# Side-chain swaps in a minibinder against an initiator Rep protein

The target was an initiator Rep protein WH1 domain-containing protein from Alphaproteobacteria: MGKTLAQRYNSDGIVKAGEMIEVKNTSALTLHDRRVLNLLIRHAADKIADDREHVIPMRELRSSHKGGERVRDSIERLMTTLVLVPTKDSKGRKATRRTTLLADTTTTDDEENPQGEVRYSFSPTMRDILRRSEYWGRIKPYVMFAFSTKYALALYEALCLRRNLARSEQDFSIGEFREMLGVAPDKLKAFPQLKQSALAPAIGEINTLSDFNVEVEPLREGGQQRGTLTGFRVRWESKEPEAWNEVLTELMRPKVGRKARLRGTVESVAGVLALV

The starting binder, the first lead, had 94 residues: DDIEEMLEELFKMKEKMMKMIQSGNPSIKKLSKLLKKFRKLLMKFLKLIKKKRKKKPGFKISKKMFQMIDDLIEFLFFIKKYIDELKEEEEKEE

Predicted complex (target, then binder):
Amino acid sequence: MGKTLAQRYNSDGIVKAGEMIEVKNTSALTLHDRRVLNLLIRHAADKIADDREHVIPMRELRSSHKGGERVRDSIERLMTTLVLVPTKDSKGRKATRRTTLLADTTTTDDEENPQGEVRYSFSPTMRDILRRSEYWGRIKPYVMFAFSTKYALALYEALCLRRNLARSEQDFSIGEFREMLGVAPDKLKAFPQLKQSALAPAIGEINTLSDFNVEVEPLREGGQQRGTLTGFRVRWESKEPEAWNEVLTELMRPKVGRKARLRGTVESVAGVLALV
Amino acid sequence: DDIEEMLEELFKMKEKMMKMIQSGNPSIKKLSKLLKKFRKLLMKFLKLIKKKRKKKPGFKISKKMFQMIDDLIEFLFFIKKYIDELKEEEEKEE
């Protein structure tokens, strides 16, 4: 039991293909679903593109608290959510592949069985894409498990993909940014709602619980404070080791009250967002 | 110096804990005690680096040292999860 987990120790993190980080139409996935996907990716490792089933103990995928989401439910959403992958057709024209993340799965019926397992394969489309993938983000598991919102995890993965770029800044249209966060088309339509419910919490968690610092600036027509919102400028940097002391302090505290503590931090950082 | 000594001690503690879990039957009490000491020393180490950078703006952390620190942090959360799982297994058997 303990020996098996010790054999899985790996300081490399979760190596996630850029195409999987940038897959579109993910708003139906919960935070737990995204964590499960990442754990399945890590477990498959260098065999992720193989035409095979992988087998993982169900306990590796369970929520850390009672009343958490069931593994079975997360697996089913990963099998049934239609995701979109930009590609090209046979003539080199812009096209879209429509697929699921997982293909066939088998799960032990008794979710509490200590010997329970999940057998899974990635969809044929995903395996084909992963076979050709040339860019990757490295996701730190301890950061992934610290987040309380899927928007924080989505933004964090996008930063991991961009960590080594010479330019640590990128502009996104409103649609691109909402897609990156996994915001449903019919949710959080007004910018104040997006800011309060998704963006500010995500920035706060990244800045206090992760190895990045991030700033997000709204972009407006003519650069004017009163102008129509046109997009977002994201700037990032890796934290210095000494800043990790504050991260470790928060990660070692009970999660109770964390949201309130982060709310105070987000309000301070949200000064950049006040350019609305 | 103090930075190098603390880093050496942190890796010795990591190796000691790794040997214990590789043995297949580690003491939860002993691992928990070592984890507590390891966490305290890592926090002291990070505070020392912060203090030195504040006093000497030209002080830099090498890429190698950055990777070593990252490994120590990753190990901290790995071993905490490992101990928590051992405790959970012990409770189920009772």
């Amino acid at each position: 039991m303990g020996k098996t987990l010790a054999q899985r120790y790996n300081s490399d993190g979760i190596v996630k293909a850029g195409e999987m980080i940038e897959v579109k139409n993910t708003s139906a996935l919960t935070l737990h679903d995204r964590r499960v996907l990442n754990l399945l990716i890590r477990h498959a490792a260098d065999k992720i593109a193989d035409d095979r089933e992988h087998v993982i103990p169900m306990r590796e995928l369970r929520s850390s608290h009672k009343g958490g989401e069931r593994v079975r439910d997360s697996i089913e959403r990963l099998m049934t959510t239609l995701v979109l992958v930009p590609t090209k057709d046979s003539k080199g024209r812009k096209a879209t592949r429509r697929t699921t993340l997982l293909a066939d799965t088998t799960t032990t019926d008794d979710e509490e069985n200590p010997q329970g397992e999940v057998r899974y394969s990635f969809s044929p489309t995903m395996r084909d894409i992963l076979r050709r993938s040339e860019y990757w983000g490295r996701i730190k598991p301890y950061v992934m498990f610290a987040f309380s919102t899927k928007y924080a995890l989505a933004l964090y993965e996008a930063l991991c993909l961009r960590r080594n770029l010479a330019r640590s800044e990128q502009d996104f249209s409103i649609g691109e940014f909402r897609e990156m966060l996994g915001v449903a088309p019919d949710k959080l339509k007004a910018f104040p709602q997006l800011k309060q419910s998704a963006l500010a919490p995500a920035i706060g968690e990244i800045n206090t619980l992760s190895d990045f610092n991030v700033e997000v600036e709204p972009l407006r027509e003519g650069g004017q404070q009163r102008g129509t919102l046109t997009g977002f400028r994201v700037r990032w940097e890796s934290k210095e080791p000494e800043a990790w002391n504050e991260v470790l302090t928060e990660l070692m505290r009970p999660k109770v009250g964390r949201k309130a503590r982060l709310r105070g931090t987000v309000e301070s950082v949200a000064g950049v967002l006040a350019l609305v | 110096d103090d930075i190098e000594e603390m880093l050496e001690e942190l890796f010795k503690m990591k190796e000691k804990m790794m040997k214990m879990i590789q043995s297949g039957n580690p003491s939860i009490k002993k691992l928990s005690k070592l984890l507590k000491k390891f966490r305290k020393l890592l926090m002291k180490f990070l505070k020392l680096i912060k203090k030195k950078r504040k006093k000497k703006p030209g002080f830099k952390i090498s890429k190698k040292m950055f990777q070593m620190i990252d490994d120590l942090i990753e190990f901290l959360f790995f071993i905490k999860k490992y101990i928590d799982e051992l405790k959970e297994e012990e409770e189920k058997e009772e």

Binder helices 2 and 3 lay against a largely hydrophobic target patch formed by Y142, P241, W244, L248, L251 and M252, bordered by the charged K140, E240 and E242. All structures here were modeled, so every effect on binding is a prediction. Swaps always refer to the binder, and residues numbered above 94 belong to the target.

## I61->Y

I61, in a binder loop, rested on P241. Introduced into this binder, I61->Y was predicted to be roughly neutral for binding. Tyrosine met the same proline, and binder I49 joined it, but the larger ring brought no evident benefit. I61 stayed.

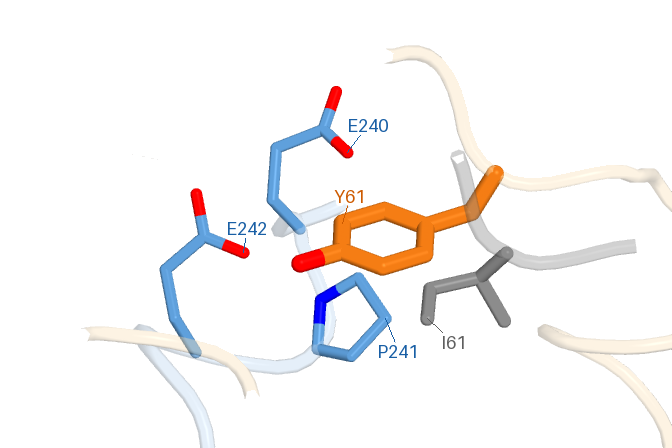
I61->Y near target E240, P241 and E242, with the old side chain gray, the new one orange and the target blue. In every panel, a dashed line is a polar contact in that particular model; a bond that most other predictions lack is treated as absent in the text.

## L46->R, L76->N, Y82->N and E85->A

L46 sat against W244, N245 and L248, and L76 grazed L248. Y82 and E85 had no lasting target partners. The computed effect on binding was strongly unfavorable, with no reliable placement of the binder. Burying arginine in a hydrophobic patch may have been costly, though the four swaps could not be separated.

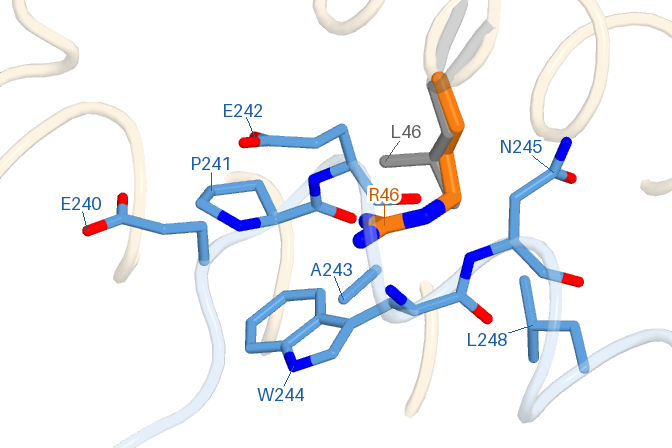
L46->R, overlaid on the lead's pose, near target W244, N245 and L248.

## K50->L, F75->I and F77->I

K50 touched E242 and paired with E246, F75 made no persistent contact, and F77 covered Y142, L248, L251 and M252. Predicted engagement of the target waned sharply, leaving the pose uncertain. Losing a salt bridge while putting a shorter, branched residue at 77 could explain this.

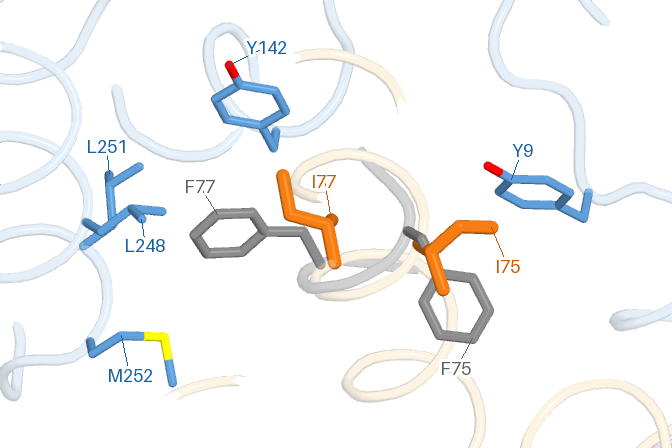
F77->I and F75->I, overlaid on the lead's pose, with target Y9, Y142, L248, L251 and M252.

## R53->K, F66->Y and F77->M

R53 formed a salt bridge with E242, F66 leaned on E240 and P241, and F77 lay on the hydrophobic patch. Together, these swaps were a predicted improvement, and the variant became the current lead.

K53 paired with both E240 and E242, while Y66 kept P241 and hydrogen-bonded to the K239 backbone. M77 retained Y142 and L251. The new polar contacts may have outweighed the reduced packing at 77 and the loss of K50's bridge to E246.

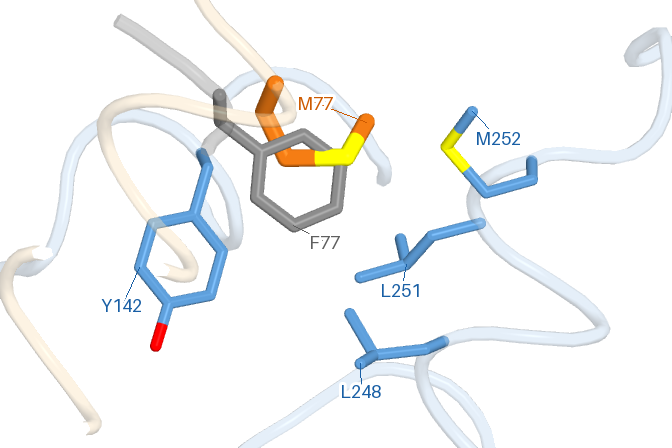
F77->M beside target Y142, L248, L251 and M252.

## K80->L

K80, on helix 3, lay against M252. The modeled effect of leucine was unfavorable, so K80 stayed. L80 held no regular contact with the target, suggesting that lysine's long carbon chain reached a methionine that leucine could not.

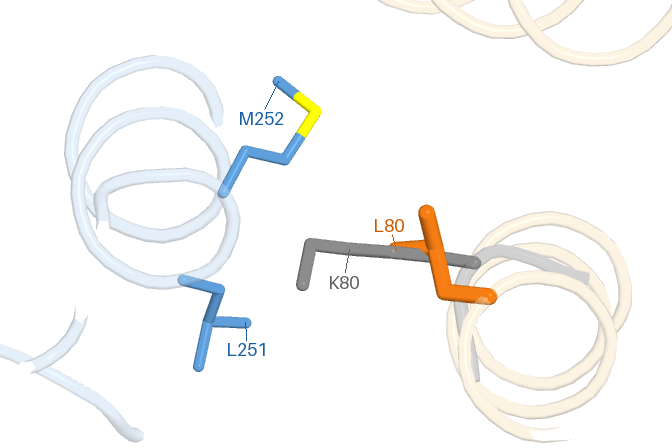
K80->L near target L251 and M252.

## K53->E, Q67->E, D70->P and K80->E

K53 bridged E240 and E242, Q67 hydrogen-bonded to target D12, and K80 touched M252. D70, also near D12, paired with K140 and hydrogen-bonded to Y142. Modeled engagement fell steeply, and no dependable pose emerged. The glutamates at 53 and 67 would face acidic residues, while proline would remove a salt bridge and probably distort helix 3.

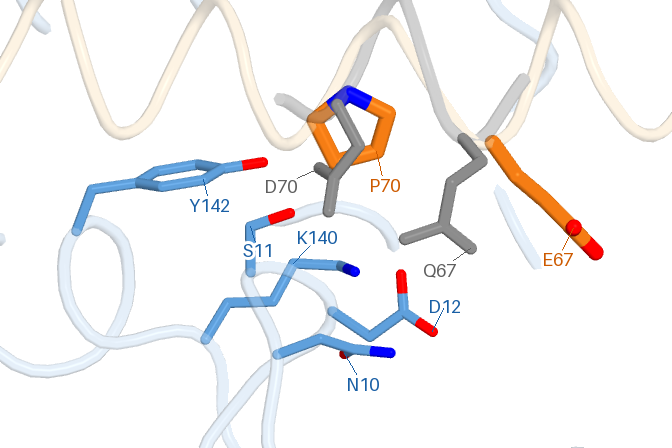
D70->P and Q67->E, overlaid on the lead's pose, near target D12, K140 and Y142.

## K53->E, Q67->Y, D71->E and K92->Q

K53 and Q67 had those same partners, D71 brushed target S11, and K92 lay against the like-charged target K66. This set was a large predicted setback, with no convincing complex. Repulsion between E53 and the target glutamates was again a plausible contributor.

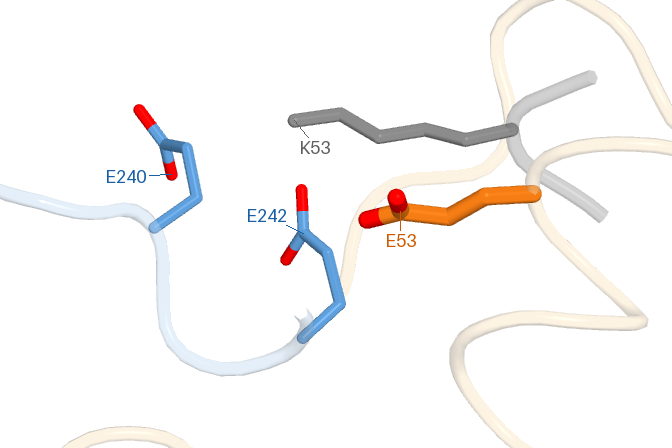
K53->E beside target E240 and E242.

## R39->W, K53->E, D71->M and E74->L

R39 rested on M252 and K53 held its glutamates. D71 and E74 skimmed target S11, with E74 also grazing P141 and Y142. The predicted effect was severely unfavorable, and the binder's position was unresolved. All three variants carrying K53->E had now fared badly, which cast suspicion on the charge reversal, although it was never tested alone.

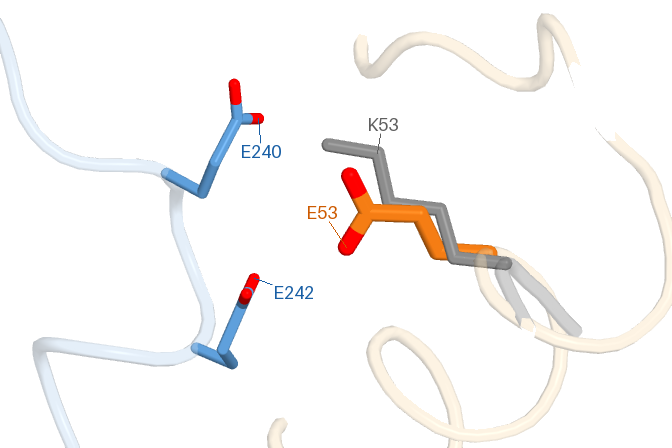
K53->E with target E240 and E242.

## D70->E, I73->L and K80->S

D70 engaged K140 and Y142, I73 nestled among Y142, W244 and L248, and K80 met M252. Computed engagement dropped greatly, without a trustworthy pose. Serine probably could not reach M252, and leucine may have fitted poorly at 73, but the cause remained unclear.

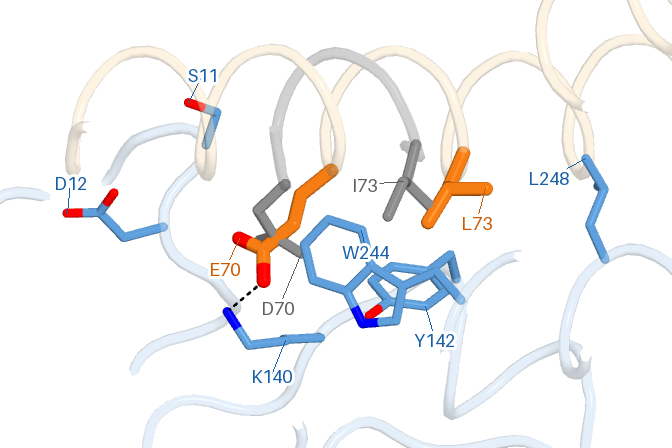
D70->E and I73->L near target K140, Y142, W244 and L248.

## L46->I, K47->Y and I73->A

L46 contacted W244 and N245, K47 lightly touched N245, and I73 sat in the hydrophobic patch. These swaps were a major predicted setback, and the model could not settle on a placement. Both variants replacing L46 had done poorly, hinting that leucine's shape mattered, though each carried other swaps.

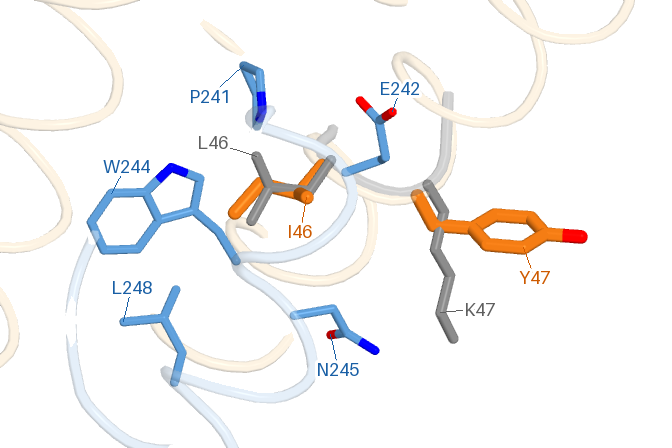
L46->I and K47->Y near target W244, N245 and L248.

## R39->F

R39, on helix 2, touched only M252. The computed effect of phenylalanine was strongly favorable, making this the current lead.

F39 reached both L248 and M252, while binder L35 gained contact with M252 and L46 with P241. An uncharged ring probably covered this greasy surface better than arginine. Because the swap came alone, it could take the credit. Tryptophan had appeared here only alongside K53->E and other swaps, so its earlier showing did not rule out aromatics.

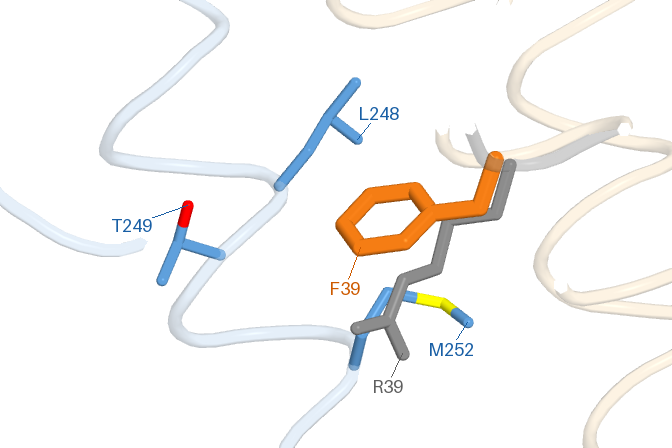
R39->F beside target L248, T249 and M252.

## M17->I, L42->I, M43->Q and Q67->K

M17 had no stable target partner, and L42 leaned on L248. M43 contacted N245 and L248, its backbone hydrogen-bonding to N245, while Q67 grazed target S11 and D12. Predicted engagement intensified, and all four swaps entered the current lead.

Q43 hydrogen-bonded to N245, and K67 formed a salt bridge with target D12. I42 only skimmed L248, and I17 remained out of contact. Better matching of polar partners was a likely source of the gain.

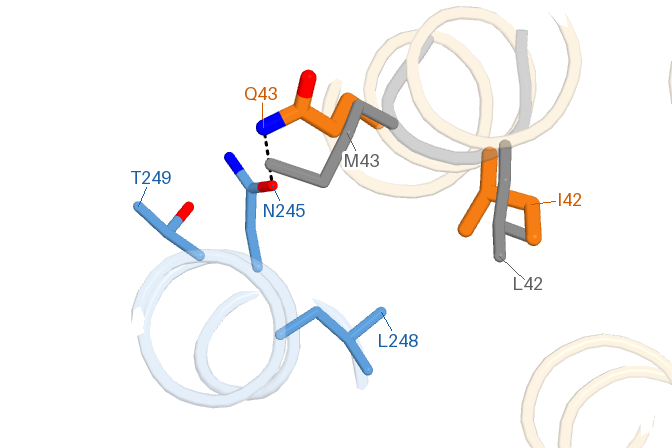
M43->Q and L42->I near target N245, L248 and T249.

## E4->Q, I69->L, D70->E and I73->A

E4 made no sustained contact, I69 touched W244, D70 paired with K140, and I73 met Y142, W244 and L248. The combination was a predicted improvement and became the current lead.

L69 reached P241 as well as W244. The longer E70 kept its salt bridge and lay against K140 and W244, while A73 retained Y142 and L248. Q4 stayed clear of the target. Binder E74 gained P141 and a hydrogen bond to the Y142 backbone, and F39 gained T249, although Q43 lost packing against N245 and Y66 lost a hydrogen bond to E240.

Alanine may have let helix 3 settle closer while its neighbors covered W244. D70->E and I73->A had each appeared in a poorly scoring variant, a reminder that a group's outcome does not judge every member.

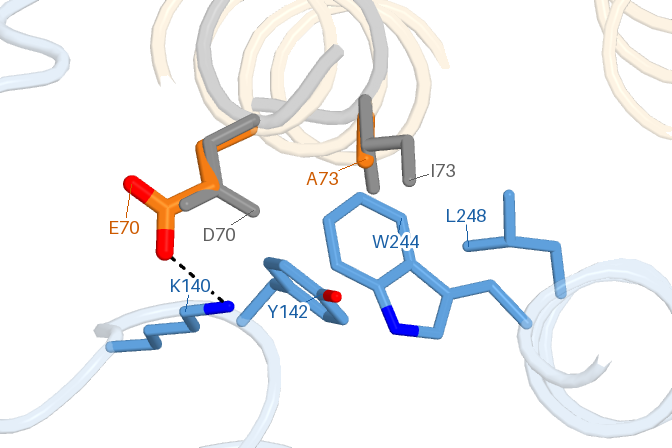
D70->E and I73->A beside target K140, Y142, W244 and L248.

## K36->M

K36, on helix 2, had no consistent target partner. The modeled effect of methionine was essentially null. M36 just brushed M252, apparently too little to matter, and the swap was not kept.

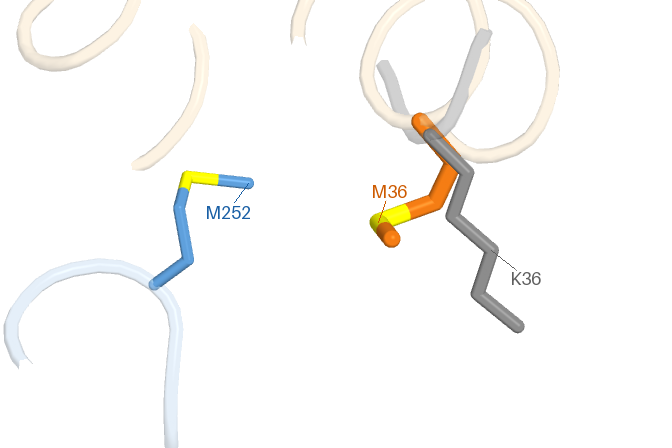
K36->M near target M252.

## K53->P, I61->A, A73->T and F78->L

K53 paired with E240 and E242, I61 touched P241, A73 met Y142 and L248, and F78 rested on target L5 and Y9. Predicted engagement waned greatly, so the lead stood.

P53 and L78 lost their target contacts, A61 only grazed P241, and T73 kept alanine's partners. Binder Q43, Y66 and E70 also lost contacts, though Y66 regained its hydrogen bond to E240. Giving up both salt bridges and outlying hydrophobic packing probably contributed.

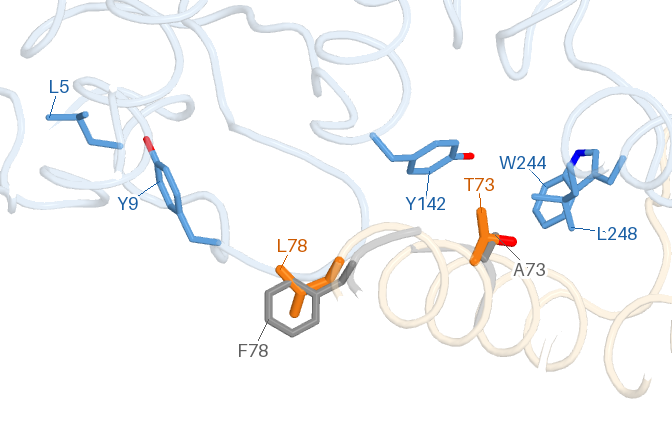
A73->T and F78->L with target L5, Y9, Y142, W244 and L248.

## K44->V, E93->A and E94->Q

None of these residues held on to the target. The swaps were predicted to be about neutral and were not kept. Their replacements also lacked partners, which likely explained the indifference.

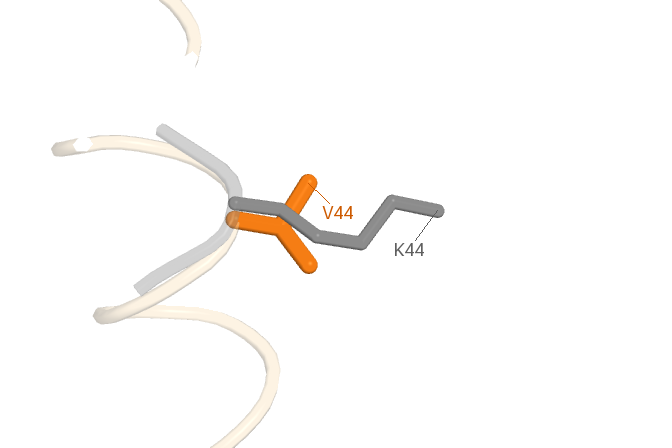
K44->V, with no target residue close enough to be drawn.

## What the target wants from a binder

The best design came from the E4->Q, I69->L, D70->E and I73->A variant. It had a confidently modeled interface and ranked far above the start in predicted binding: DDIQEMLEELFKMKEKIMKMIQSGNPSIKKLSKLLKKFFKLIQKFLKLIKKKKKKKPGFKISKKMYKMLEDLAEFLMFIKKYIDELKEEEEKEE

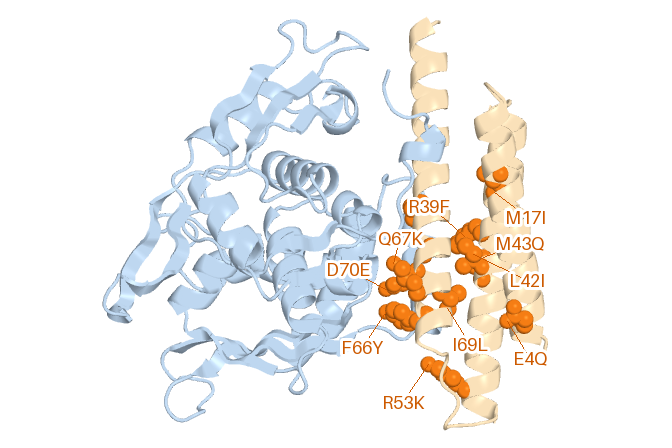
The final complex, with the target pale blue, the binder pale orange and side chains differing from the start as orange spheres.

The predictions favored hydrophobic coverage of the target's P241 to M252 stretch and Y142. The clearest evidence was for phenylalanine at binder position 39, over L248, T249 and M252. Binder L46, Y66 and L69 covered P241 and W244, a small A73 and flexible M77 met Y142, and the long K80 reached M252. Binder F75, F78 and Y82 added aromatic packing against target L5 and Y9.

Around this patch, the predictions favored complementary polar groups: lysine at 53 for E240 and E242, an acid at 70 for K140, and glutamine at 43 for N245 and T249. Binder K67, D71 and E74 ended with hydrogen bonds to the target's S11 backbone, Y9 and S11, and the Y142 backbone, respectively. Most of these preferences came from grouped swaps and remained tentative.

The models argued against shortening K80 and, less directly, against acids facing E240 and E242, prolines in the contact helices and replacing L46. Swaps confined to positions without target contacts offered little predicted gain.